Reshaping a nanobody against a DUF4326 protein

The starting design is a 120-residue nanobody that sits against a mostly helical patch of its target, a DUF4326 domain-containing protein from an Anaerolineales bacterium. Every structure and binding effect described here is computed, not measured.

Target sequence: MMMEVMMIEITSVRGMRANTAKVGDARLVYVGRACAGWTGSVLGNPFRAVANKPGATLPKYRRWLWQEMNKRGEVWLKVLEIVKLVEGGEKVVLGCWCNESSCCHASVVRSAVLWVLGE

Starting nanobody: QVQLQESGGGLVQAGGSLRLSCAASGSTGSIFYGGWYRQAPGKQRELVAHSIGGRRIKYADSVKGRFTISRDNAKNTVYLQMNSLKPEDTAVYYCNAYITQSDGSLANYWGQGTQVTVSS

This is the structural model for those sequences.
């Protein structure tokens, strides 16, 4: 039996009803801070944005995420929950506020999940 | 209330074998992630092996080919078969498991550890 590579997409939650659970046939996993009625995620980026430099916090976020994952605490648990959805055959969309996925900390979360899955 | 209990540790001569068991009692859910970690005196805890979803297995480089992680889902138990043991494998071994709850979420558990001592 061929194992399918599960897709993990990233989208902006702008204009969505707070705590929306699905986008089409995909499970939406919000990864931002508490904001605009959304329940915050432990994966929310703790580093303050730099004006006119989108993505400037990503190197710090990446180091932070890996450090927190190594602690095997709440951050690791949340990453494993996303891994579990993908292992179960669900399509997953990571929700954040950035307009560009490459500049969003969600891209770092996606990389971590893929690493756990063995890419 | 879920508890993880490690067993199977002890003193063994270099070249010998031990089998560690980690039984999850009090759980109504299945183990999604099962892992073995070890910590020697004065060192940081390190991953030895883990199993995710029953088919994604990783080993530390220092134990590849000597150690085998497995599980028995009917017993909610994770095993670590340790062969060709070396003195540098001496450590307290900890079981870690994330277990699926009735609402589909995961709950994190750690065992209290079992001592493995490998004499030369």
């Amino acid at each position: 039996m061929m194992m399918e590579v599960m897709m993990i997409e990233i989208t902006s939650v702008r204009g969505m009803r707070a705590n929306t659970a699905k986008v089409g046939d995909a499970r939406l996993v919000y990864v931002g801070r508490a904001c605009a009625g959304w329940t915050g995620s432990v994966l929310g980026n703790p580093f303050r944005a730099v004006a006119n430099k989108p993505g400037a916090t990503l190197p710090k976020y990446r180091r932070w995420l890996w450090q927190e994952m190594n602690k095997r605490g709440e951050v690791w648990l949340k990453v494993l929950e996303i891994v579990k959805l993908v292992e179960g055959g669900e399509k997953v969309v990571l929700g954040c506020w950035c307009n560009e996925s490459s500049c969003c900390h969600a891209s770092v979360v996606r990389s971590a999940v893929l690493w756990v899955l063995g890419e | 209330q879920v508890q993880l209990q490690e067993s199977g540790g002890g003193l063994v001569q270099a070249g010998g074998s031990l089998r560690l068991s980690c039984a999850a009692s009090g759980s109504t859910g299945s183990i999604f992630y099962g892992g073995w970690y070890r910590q020697a005196p004065g060192k940081q805890r390190e991953l030895v092996a883990h199993s995710i979803g029953g088919r994604r297995i990783k080993y530390a480089d220092s134990v590849k080919g000597r150690f085998t992680i497995s599980r028995d889902n009917a017993k909610n138990t994770v095993y670590l078969q340790m062969n060709s043991l070396k003195p540098e494998d001496t450590a307290v071994y900890y079981c870690n498991a994330y277990i699926t709850q009735s609402d589909g979420s995961l709950a994190n558990y750690w065992g209290q550890g079992t001592q493995v001592t490998v004499s030369s």

Residues are numbered sequentially along each chain, without an antibody numbering scheme. In the binder's first recognition loop, CDR1, Phe32 and Tyr33 cover target Trp76, Leu80, Val83 and Lys84. From CDR2, Arg55 and Arg56 form salt bridges with target Glu87. From CDR3, Tyr98, Thr100 and Leu106 lie along the target between Trp76 and Lys84, while framework Tyr37 hydrogen-bonds to target Arg72. Each step modifies the working design, meaning the best one so far.

Q: What does p.Tyr33Thr/p.Arg55Ile/p.Arg56Gln do? Binder Tyr33 rests on target Trp76 and Leu80, both arginines pair with Glu87, and Arg56 also contacts Leu117.

A: Predicted binding is much weaker, and no reliable bound arrangement emerges. Losing an aromatic ring and the salt bridges together may be too costly, but their effects cannot be separated.

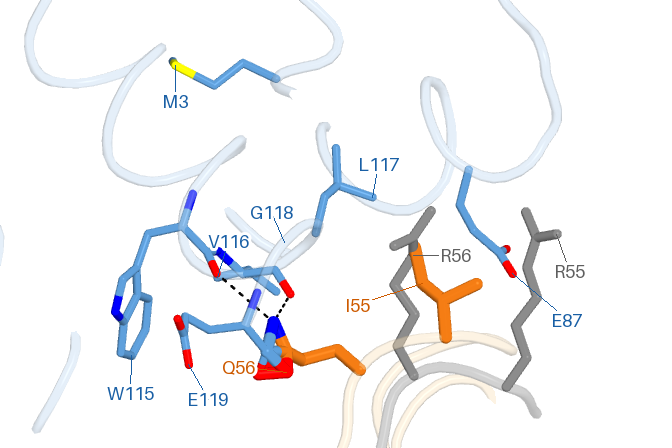
The p.Arg55Ile/p.Arg56Gln replacements near target Glu87 and Leu117, with old side chains in gray, new ones in orange and target residues in blue. The close-ups each come from a single predicted structure, whose polar contacts are dashed; the text counts only contacts that most of the models share.

Q: How does p.Tyr33Met/p.Thr100Lys/p.Leu106Ser fare? Besides Tyr33, this changes binder Thr100, which touches target Lys84, and Leu106, which meets Leu80, Glu81 and Lys84.

A: It is a far poorer predicted binder, with no dependable placement. Lost nonpolar contact and a new positive charge near Lys84 are both plausible causes.

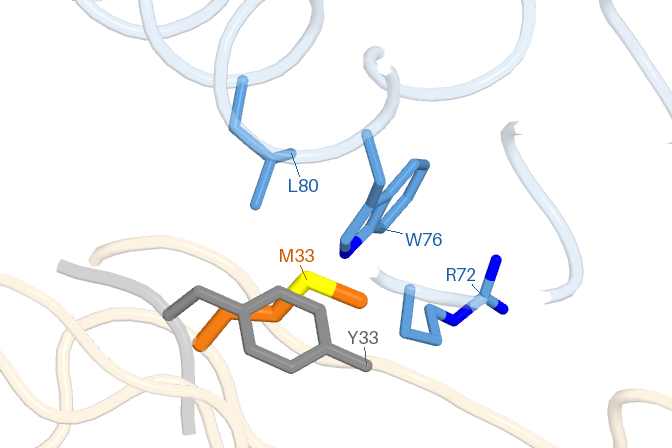
The p.Tyr33Met replacement beside target Arg72, Trp76 and Leu80.

Q: What about p.Tyr33Gln alone, replacing the ring that lies on target Trp76 and Leu80?

A: Predicted affinity decreases. Glutamine keeps both neighbors and hydrogen-bonds to Trp76, while binder Ile52 gains contact with target Val116 and Arg56 loses its salt bridge. A broad ring probably covers this hydrophobic surface better than a flexible amide.

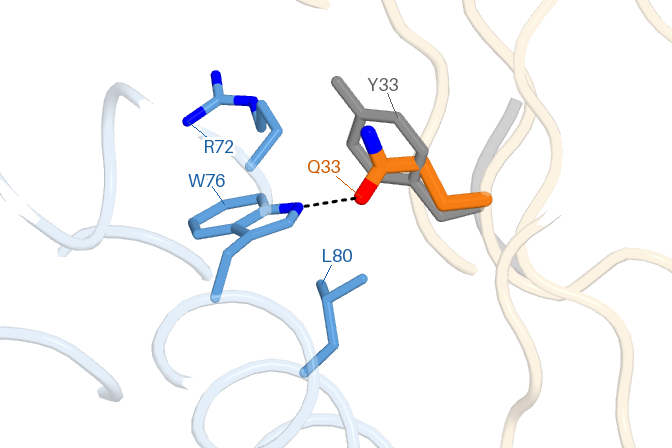
Target Arg72, Trp76 and Leu80 around p.Tyr33Gln.

Q: Binder Tyr98 lies against target Trp76, Leu77 and Leu80 and hydrogen-bonds to the Arg72 backbone. What follows from p.Tyr98Trp?

A: Predicted binding is about the same, so the starting design stays. Tryptophan keeps the nonpolar contacts but drops the hydrogen bond. Elsewhere, binder His50 gains a bond to the target's Val116 backbone and Arg56 loses one to Leu117, so gains and losses may cancel.

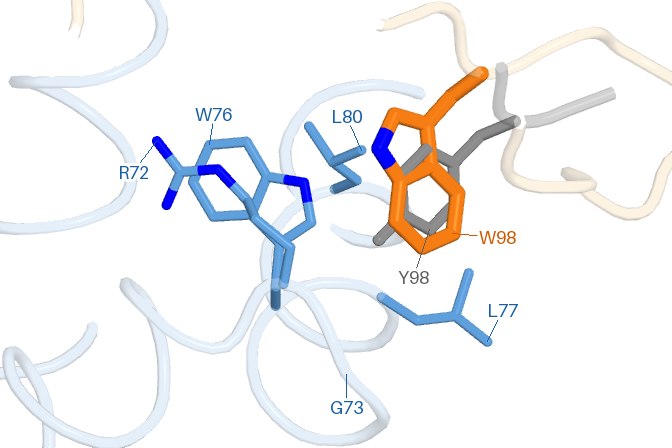
The p.Tyr98Trp replacement among target Arg72, Trp76, Leu77 and Leu80.

Q: What happens with p.Phe32Glu/p.Arg55Tyr/p.Tyr98Leu? Binder Phe32 covers target Val83 and Lys84, Arg55 pairs with Glu87, and Tyr98 sits by Trp76, Leu77 and Leu80.

A: The modelled interaction gets much weaker, leaving the nanobody's position uncertain. One suspect among the three replacements is the glutamate, which brings charge to a nonpolar contact.

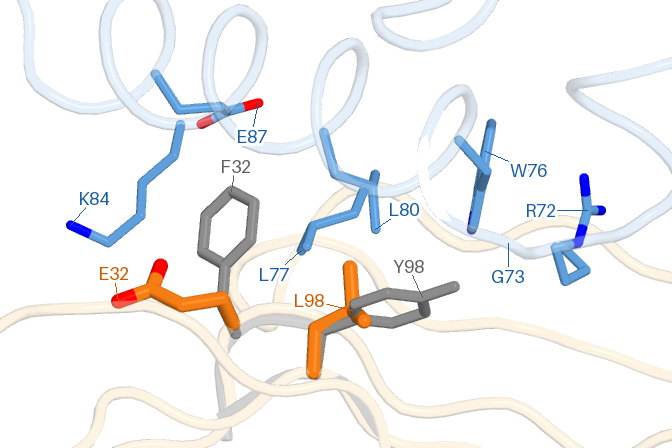
The p.Phe32Glu/p.Tyr98Leu replacements, overlaid on the earlier design's pose, near target Trp76, Leu80, Lys84 and Glu87.

Q: Binder Arg56 lies against target Glu87 and Leu117, with a salt bridge to the first and a hydrogen bond to the backbone of the second. What does p.Arg56Tyr do?

A: Predicted binding is stronger, and this becomes the working design. Tyrosine keeps both neighbors without those polar bonds. Binder His50 now hydrogen-bonds to the target's Val116 backbone and Ile52 meets Val83, although Arg55 loses its salt bridge. The ring may help CDR2 settle more snugly, outweighing the lost charge pairing.

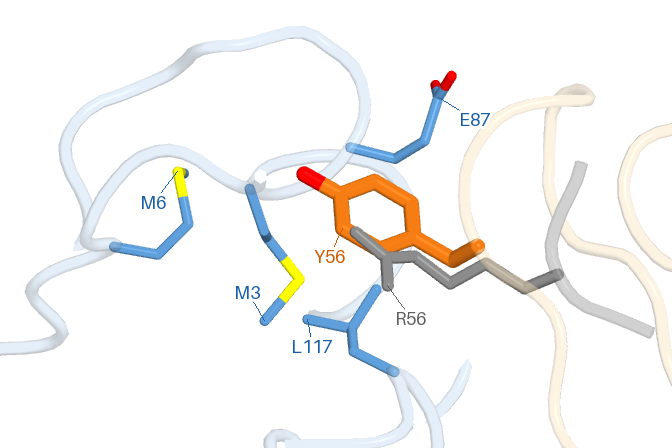
The p.Arg56Tyr replacement with target Met3, Met6, Glu87 and Leu117.

Q: And p.Arg55Tyr next door, where the binder's arginine now only grazes target Met1 and Glu87?

A: This variant is expected to be a weaker binder. The tyrosine hardly reaches Glu87. Even a loosely placed arginine may offer electrostatic attraction that a neutral ring cannot.

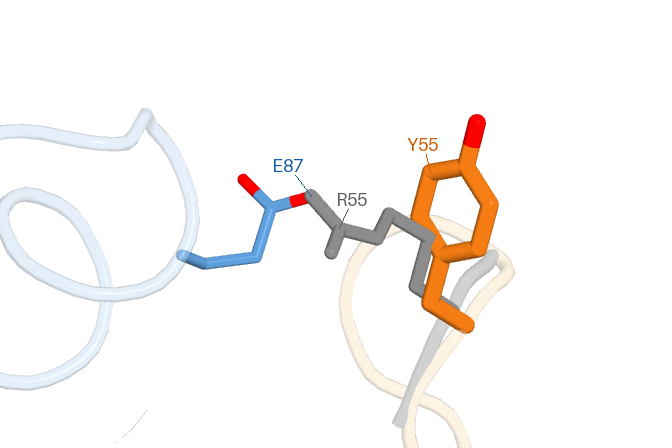
The p.Arg55Tyr replacement beside target Glu87.

Q: Binder Lys58 rests against target Trp115. How does p.Lys58Gln fare?

A: Predicted affinity decreases sharply. Glutamine still touches Trp115, but binder Ile52 and Leu106 lose contact with target Val83 and Leu77, respectively. Lysine's charge may matter, since cations are attracted to aromatic faces.

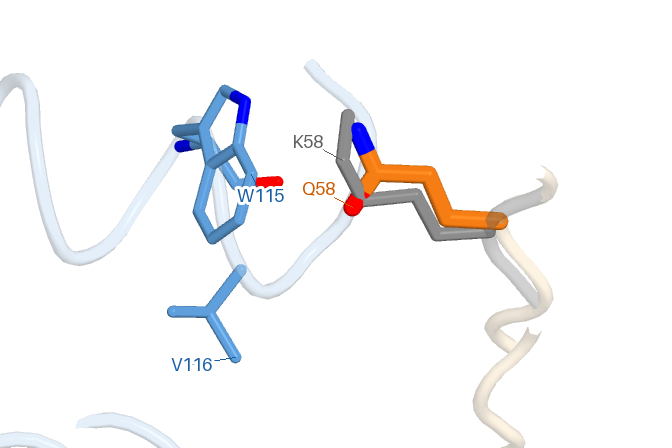
Target Trp115 and Val116 next to p.Lys58Gln.

Q: What does p.Phe32Ala do, given that the binder's ring spans target Val83, Lys84 and Glu87?

A: Predicted binding is far weaker, with no trustworthy model of the complex. Alanine's methyl group cannot span that stretch of helix, which suggests that Phe32 is an anchor.

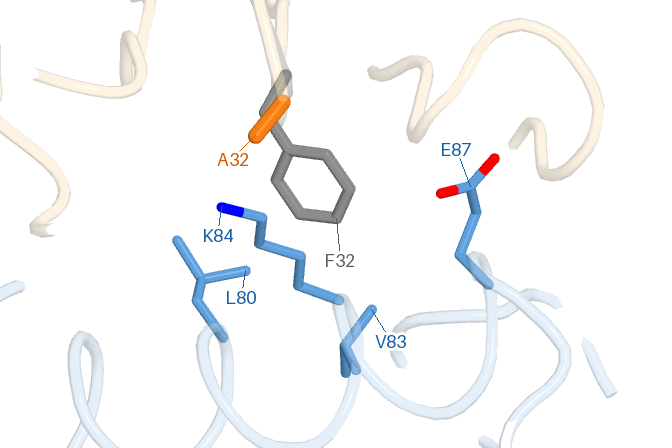
The p.Phe32Ala replacement facing target Leu80, Val83, Lys84 and Glu87.

Q: Binder Leu106 now nestles among target Leu77, Leu80 and Lys84. What comes of p.Leu106Tyr?

A: The result is a much poorer predicted binder that cannot be placed with confidence. The longer, rigid ring may not fit where leucine does.

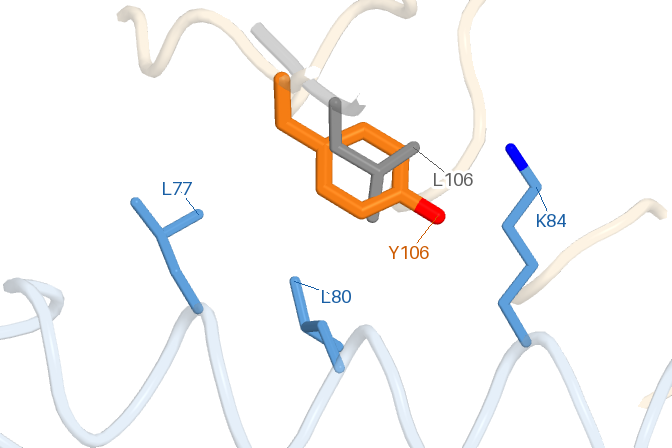
The p.Leu106Tyr replacement among target Leu77, Leu80 and Lys84.

Q: What if p.Lys58Trp replaces the binder's lysine against target Trp115?

A: The modelled interaction gets much weaker. The Trp115 contact persists, so contacts alone do not explain this. As with glutamine, the missing positive charge is a possible reason.

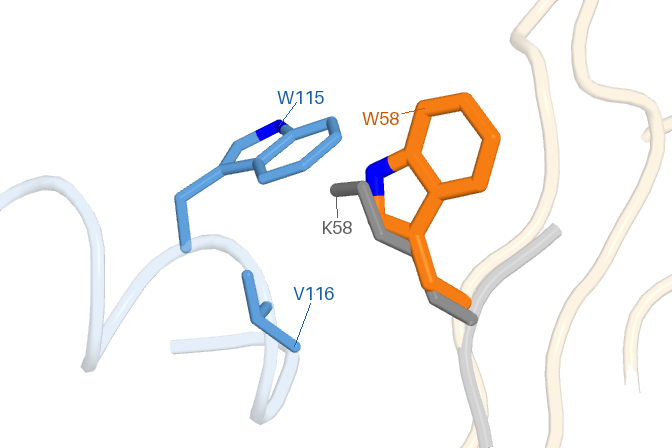
The p.Lys58Trp replacement beside target Trp115 and Val116.

Q: How about p.Arg55Asn/p.Tyr56Lys/p.Leu106Val? Binder Arg55 skims target Met1 and Glu87, Tyr56 lies on Glu87 and Leu117, and Leu106 meets Leu77, Leu80 and Lys84.

A: Predicted affinity decreases greatly, and the binding geometry is unresolved. Disturbing CDR2 and CDR3 together probably removes too much support, though no single replacement can be blamed.

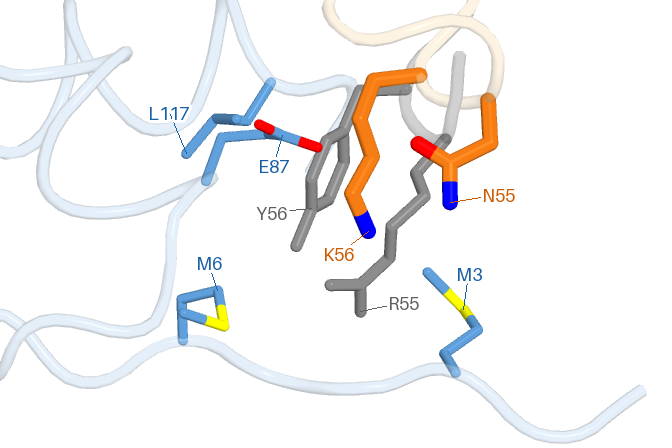
The p.Arg55Asn/p.Tyr56Lys replacements near target Glu87 and Leu117.

Q: What does p.Leu106Ser do alone, at the binder's contact with target Leu77, Leu80 and Lys84?

A: Predicted binding is much weaker. Serine makes no lasting contact, and binder Tyr98 loses its hold on target Trp76, despite gains elsewhere at Trp115 and Arg72. Together with the tyrosine result, this suggests that position 106 needs a medium-sized hydrophobic side chain.

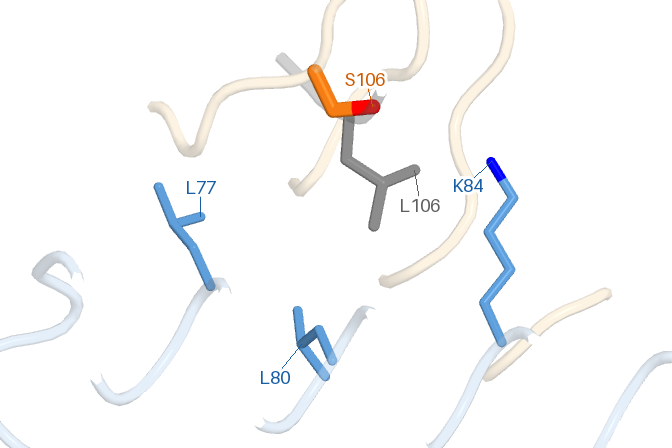
Target Leu77, Leu80 and Lys84 around p.Leu106Ser.

Q: What follows from p.Tyr56Arg/p.Tyr98Glu/p.Thr100Leu? Binder Tyr56 touches target Glu87 and Leu117, Tyr98 now hydrogen-bonds to Trp76 while touching Leu77 and Leu80, and Thr100 meets Lys84.

A: This is a poorer predicted binder. Arg56 forms salt bridges with target Glu4 and Glu87, but Glu98 keeps only the hydrogen bond and Leu100 scarcely reaches Lys84. The new charge pairs apparently do not repay what is lost.

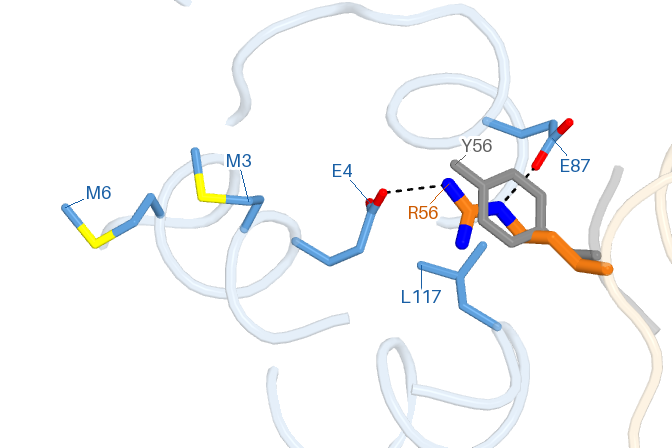
The p.Tyr56Arg replacement with target Glu4, Glu87 and Leu117.

Q: What about p.Tyr98Asn, replacing that same binder tyrosine against target Trp76, Leu77 and Leu80?

A: Predicted affinity increases, and Asn98 joins Tyr56 in the working design. Asparagine keeps the Trp76 hydrogen bond and still touches Trp76 and Leu80. Binder Leu47 and His50 gain contact with target Trp115, and Lys58 with Gly118, while Leu106 lets go of Leu77 and Lys84. A small neutral residue may let the nanobody lean toward Trp115.

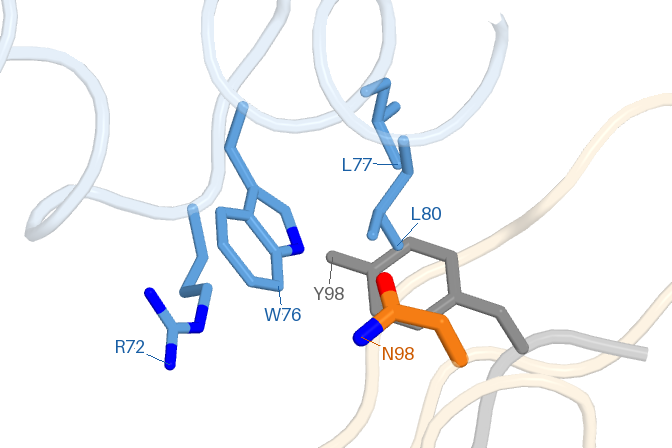
The p.Tyr98Asn replacement among target Arg72, Trp76, Leu77 and Leu80.

Q: How does p.Tyr33Lys/p.Ile52Gln/p.Gly104Pro fare? Binder Tyr33 covers target Trp76 and Leu80, Ile52 meets Val83, Glu87 and Val116, and Gly104 brushes Lys84.

A: It is expected to be a far weaker binder, and no convincing complex appears. Polar groups on hydrophobic surface are a likely cost, and proline may also distort CDR3.

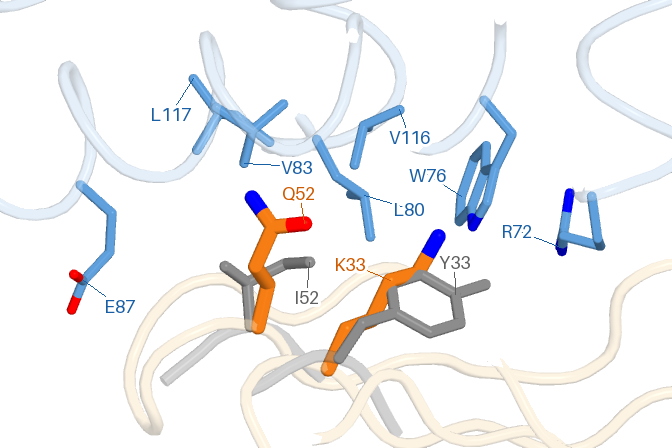
The p.Tyr33Lys/p.Ile52Gln replacements, overlaid on the earlier design's pose, near target Trp76, Leu80, Val83 and Val116.

Q: What does p.Gly29Asn/p.Ile52Val/p.Gly53Ser do? Binder Gly29 has no consistent partner, Ile52 meets target Val83, Glu87 and Val116, and Gly53 just reaches Glu87.

A: The modelled interaction gets stronger, and all three replacements enter the working design. Ser53 rests against Glu87 and hydrogen-bonds to it, Val52 touches its neighbors only lightly, and Asn29 stays unengaged. A hydroxyl suits a carboxylate, making serine a plausible contributor, but this step does not isolate it.

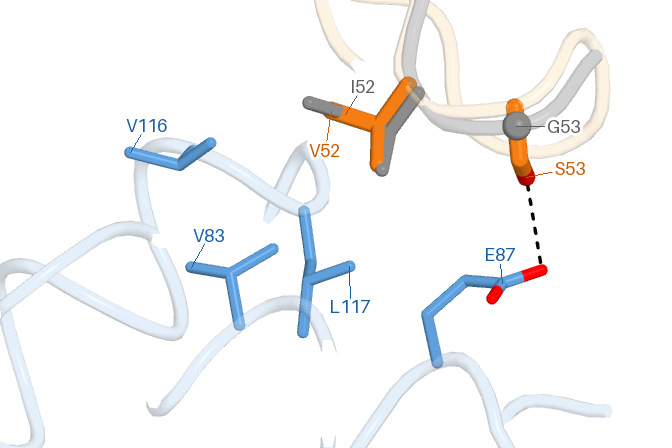
The p.Ile52Val/p.Gly53Ser replacements with target Val83, Glu87, Val116 and Leu117.

Q: What happens with p.Tyr33Leu/p.Asn96Glu/p.Asn98Asp? Binder Tyr33 now spans target Trp76, Leu80 and Val116, while Asn96 hydrogen-bonds to Arg72 and Asn98 to Trp76.

A: Predicted binding is weaker. Leu33 misses Val116, Glu96 loses the Arg72 bond without forming a salt bridge, and Asp98 keeps the asparagine's contacts. Shorter reach at position 33 and the cost of partly burying acids could both contribute.

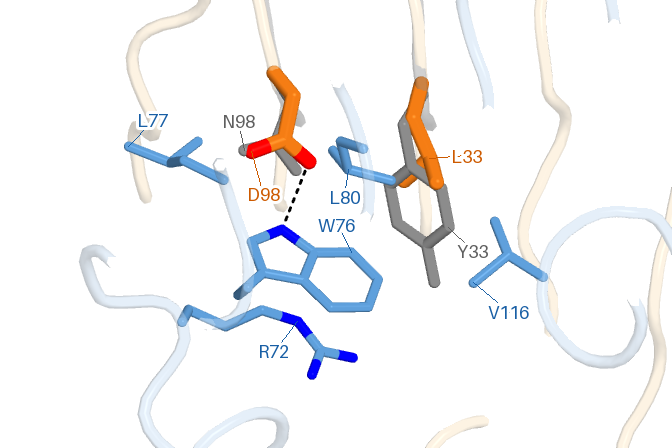
The p.Tyr33Leu/p.Asn98Asp replacements near target Trp76, Leu80 and Val116.

Q: And p.Tyr33Asn/p.Ile57Tyr/p.Lys58Asn? Binder Tyr33 covers target Trp76, Leu80 and Val116, Ile57 grazes Gly118, and Lys58 lies on Trp115.

A: Predicted affinity decreases steeply, with no reliable placement. This fits the earlier steps in which replacing Tyr33 or Lys58 alone is costly, and leaves the effect of Tyr57 unknown.

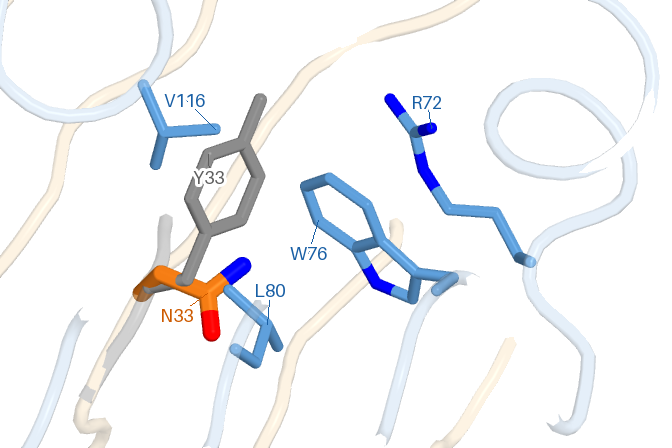
The p.Tyr33Asn replacement beside target Arg72, Trp76, Leu80 and Val116.

The best design overall carries p.Gly29Asn/p.Ile52Val/p.Gly53Ser/p.Arg56Tyr/p.Tyr98Asn. It is a far better predicted binder than the start, and its interface is modelled with confidence.

Final nanobody: QVQLQESGGGLVQAGGSLRLSCAASGSTNSIFYGGWYRQAPGKQRELVAHSVSGRYIKYADSVKGRFTISRDNAKNTVYLQMNSLKPEDTAVYYCNANITQSDGSLANYWGQGTQVTVSS

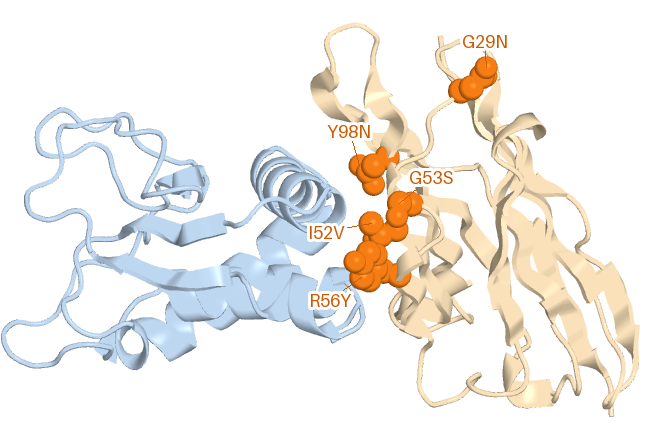
The whole final complex, with the target in pale blue, the binder in pale orange and side chains that differ from the start as orange spheres.

So what does this target want from a binder? The predictions favor hydrophobic cover for the helical face formed by its Trp76, Leu80 and Val83. The binder supplies that with rings at Phe32 and Tyr33 and a medium-sized aliphatic chain at Leu106. Position 98 does best with a small neutral asparagine that hydrogen-bonds to target Trp76, and enlarging the original tyrosine brings no predicted gain.

Around target Glu87 and Leu117, the predictions favor tyrosine at binder position 56 and arginine at 55, whose salt bridge is present again in the final model. Ser53 adds a hydrogen bond there, though it is tested only alongside Asn29 and Val52. Target Trp115 is met by binder Leu47, His50 and Lys58, where the positive charge appears to matter. Target Arg72 hydrogen-bonds with binder Tyr37 and Asn96.

The predictions argue against removing the CDR1 rings, making position 106 bulky or small and polar, and giving up Lys58. Designs that add acids at 32, 96 or 98 also fare poorly, though always in combination with other replacements. Overall, a close fit seems to count for more here than an extra salt bridge.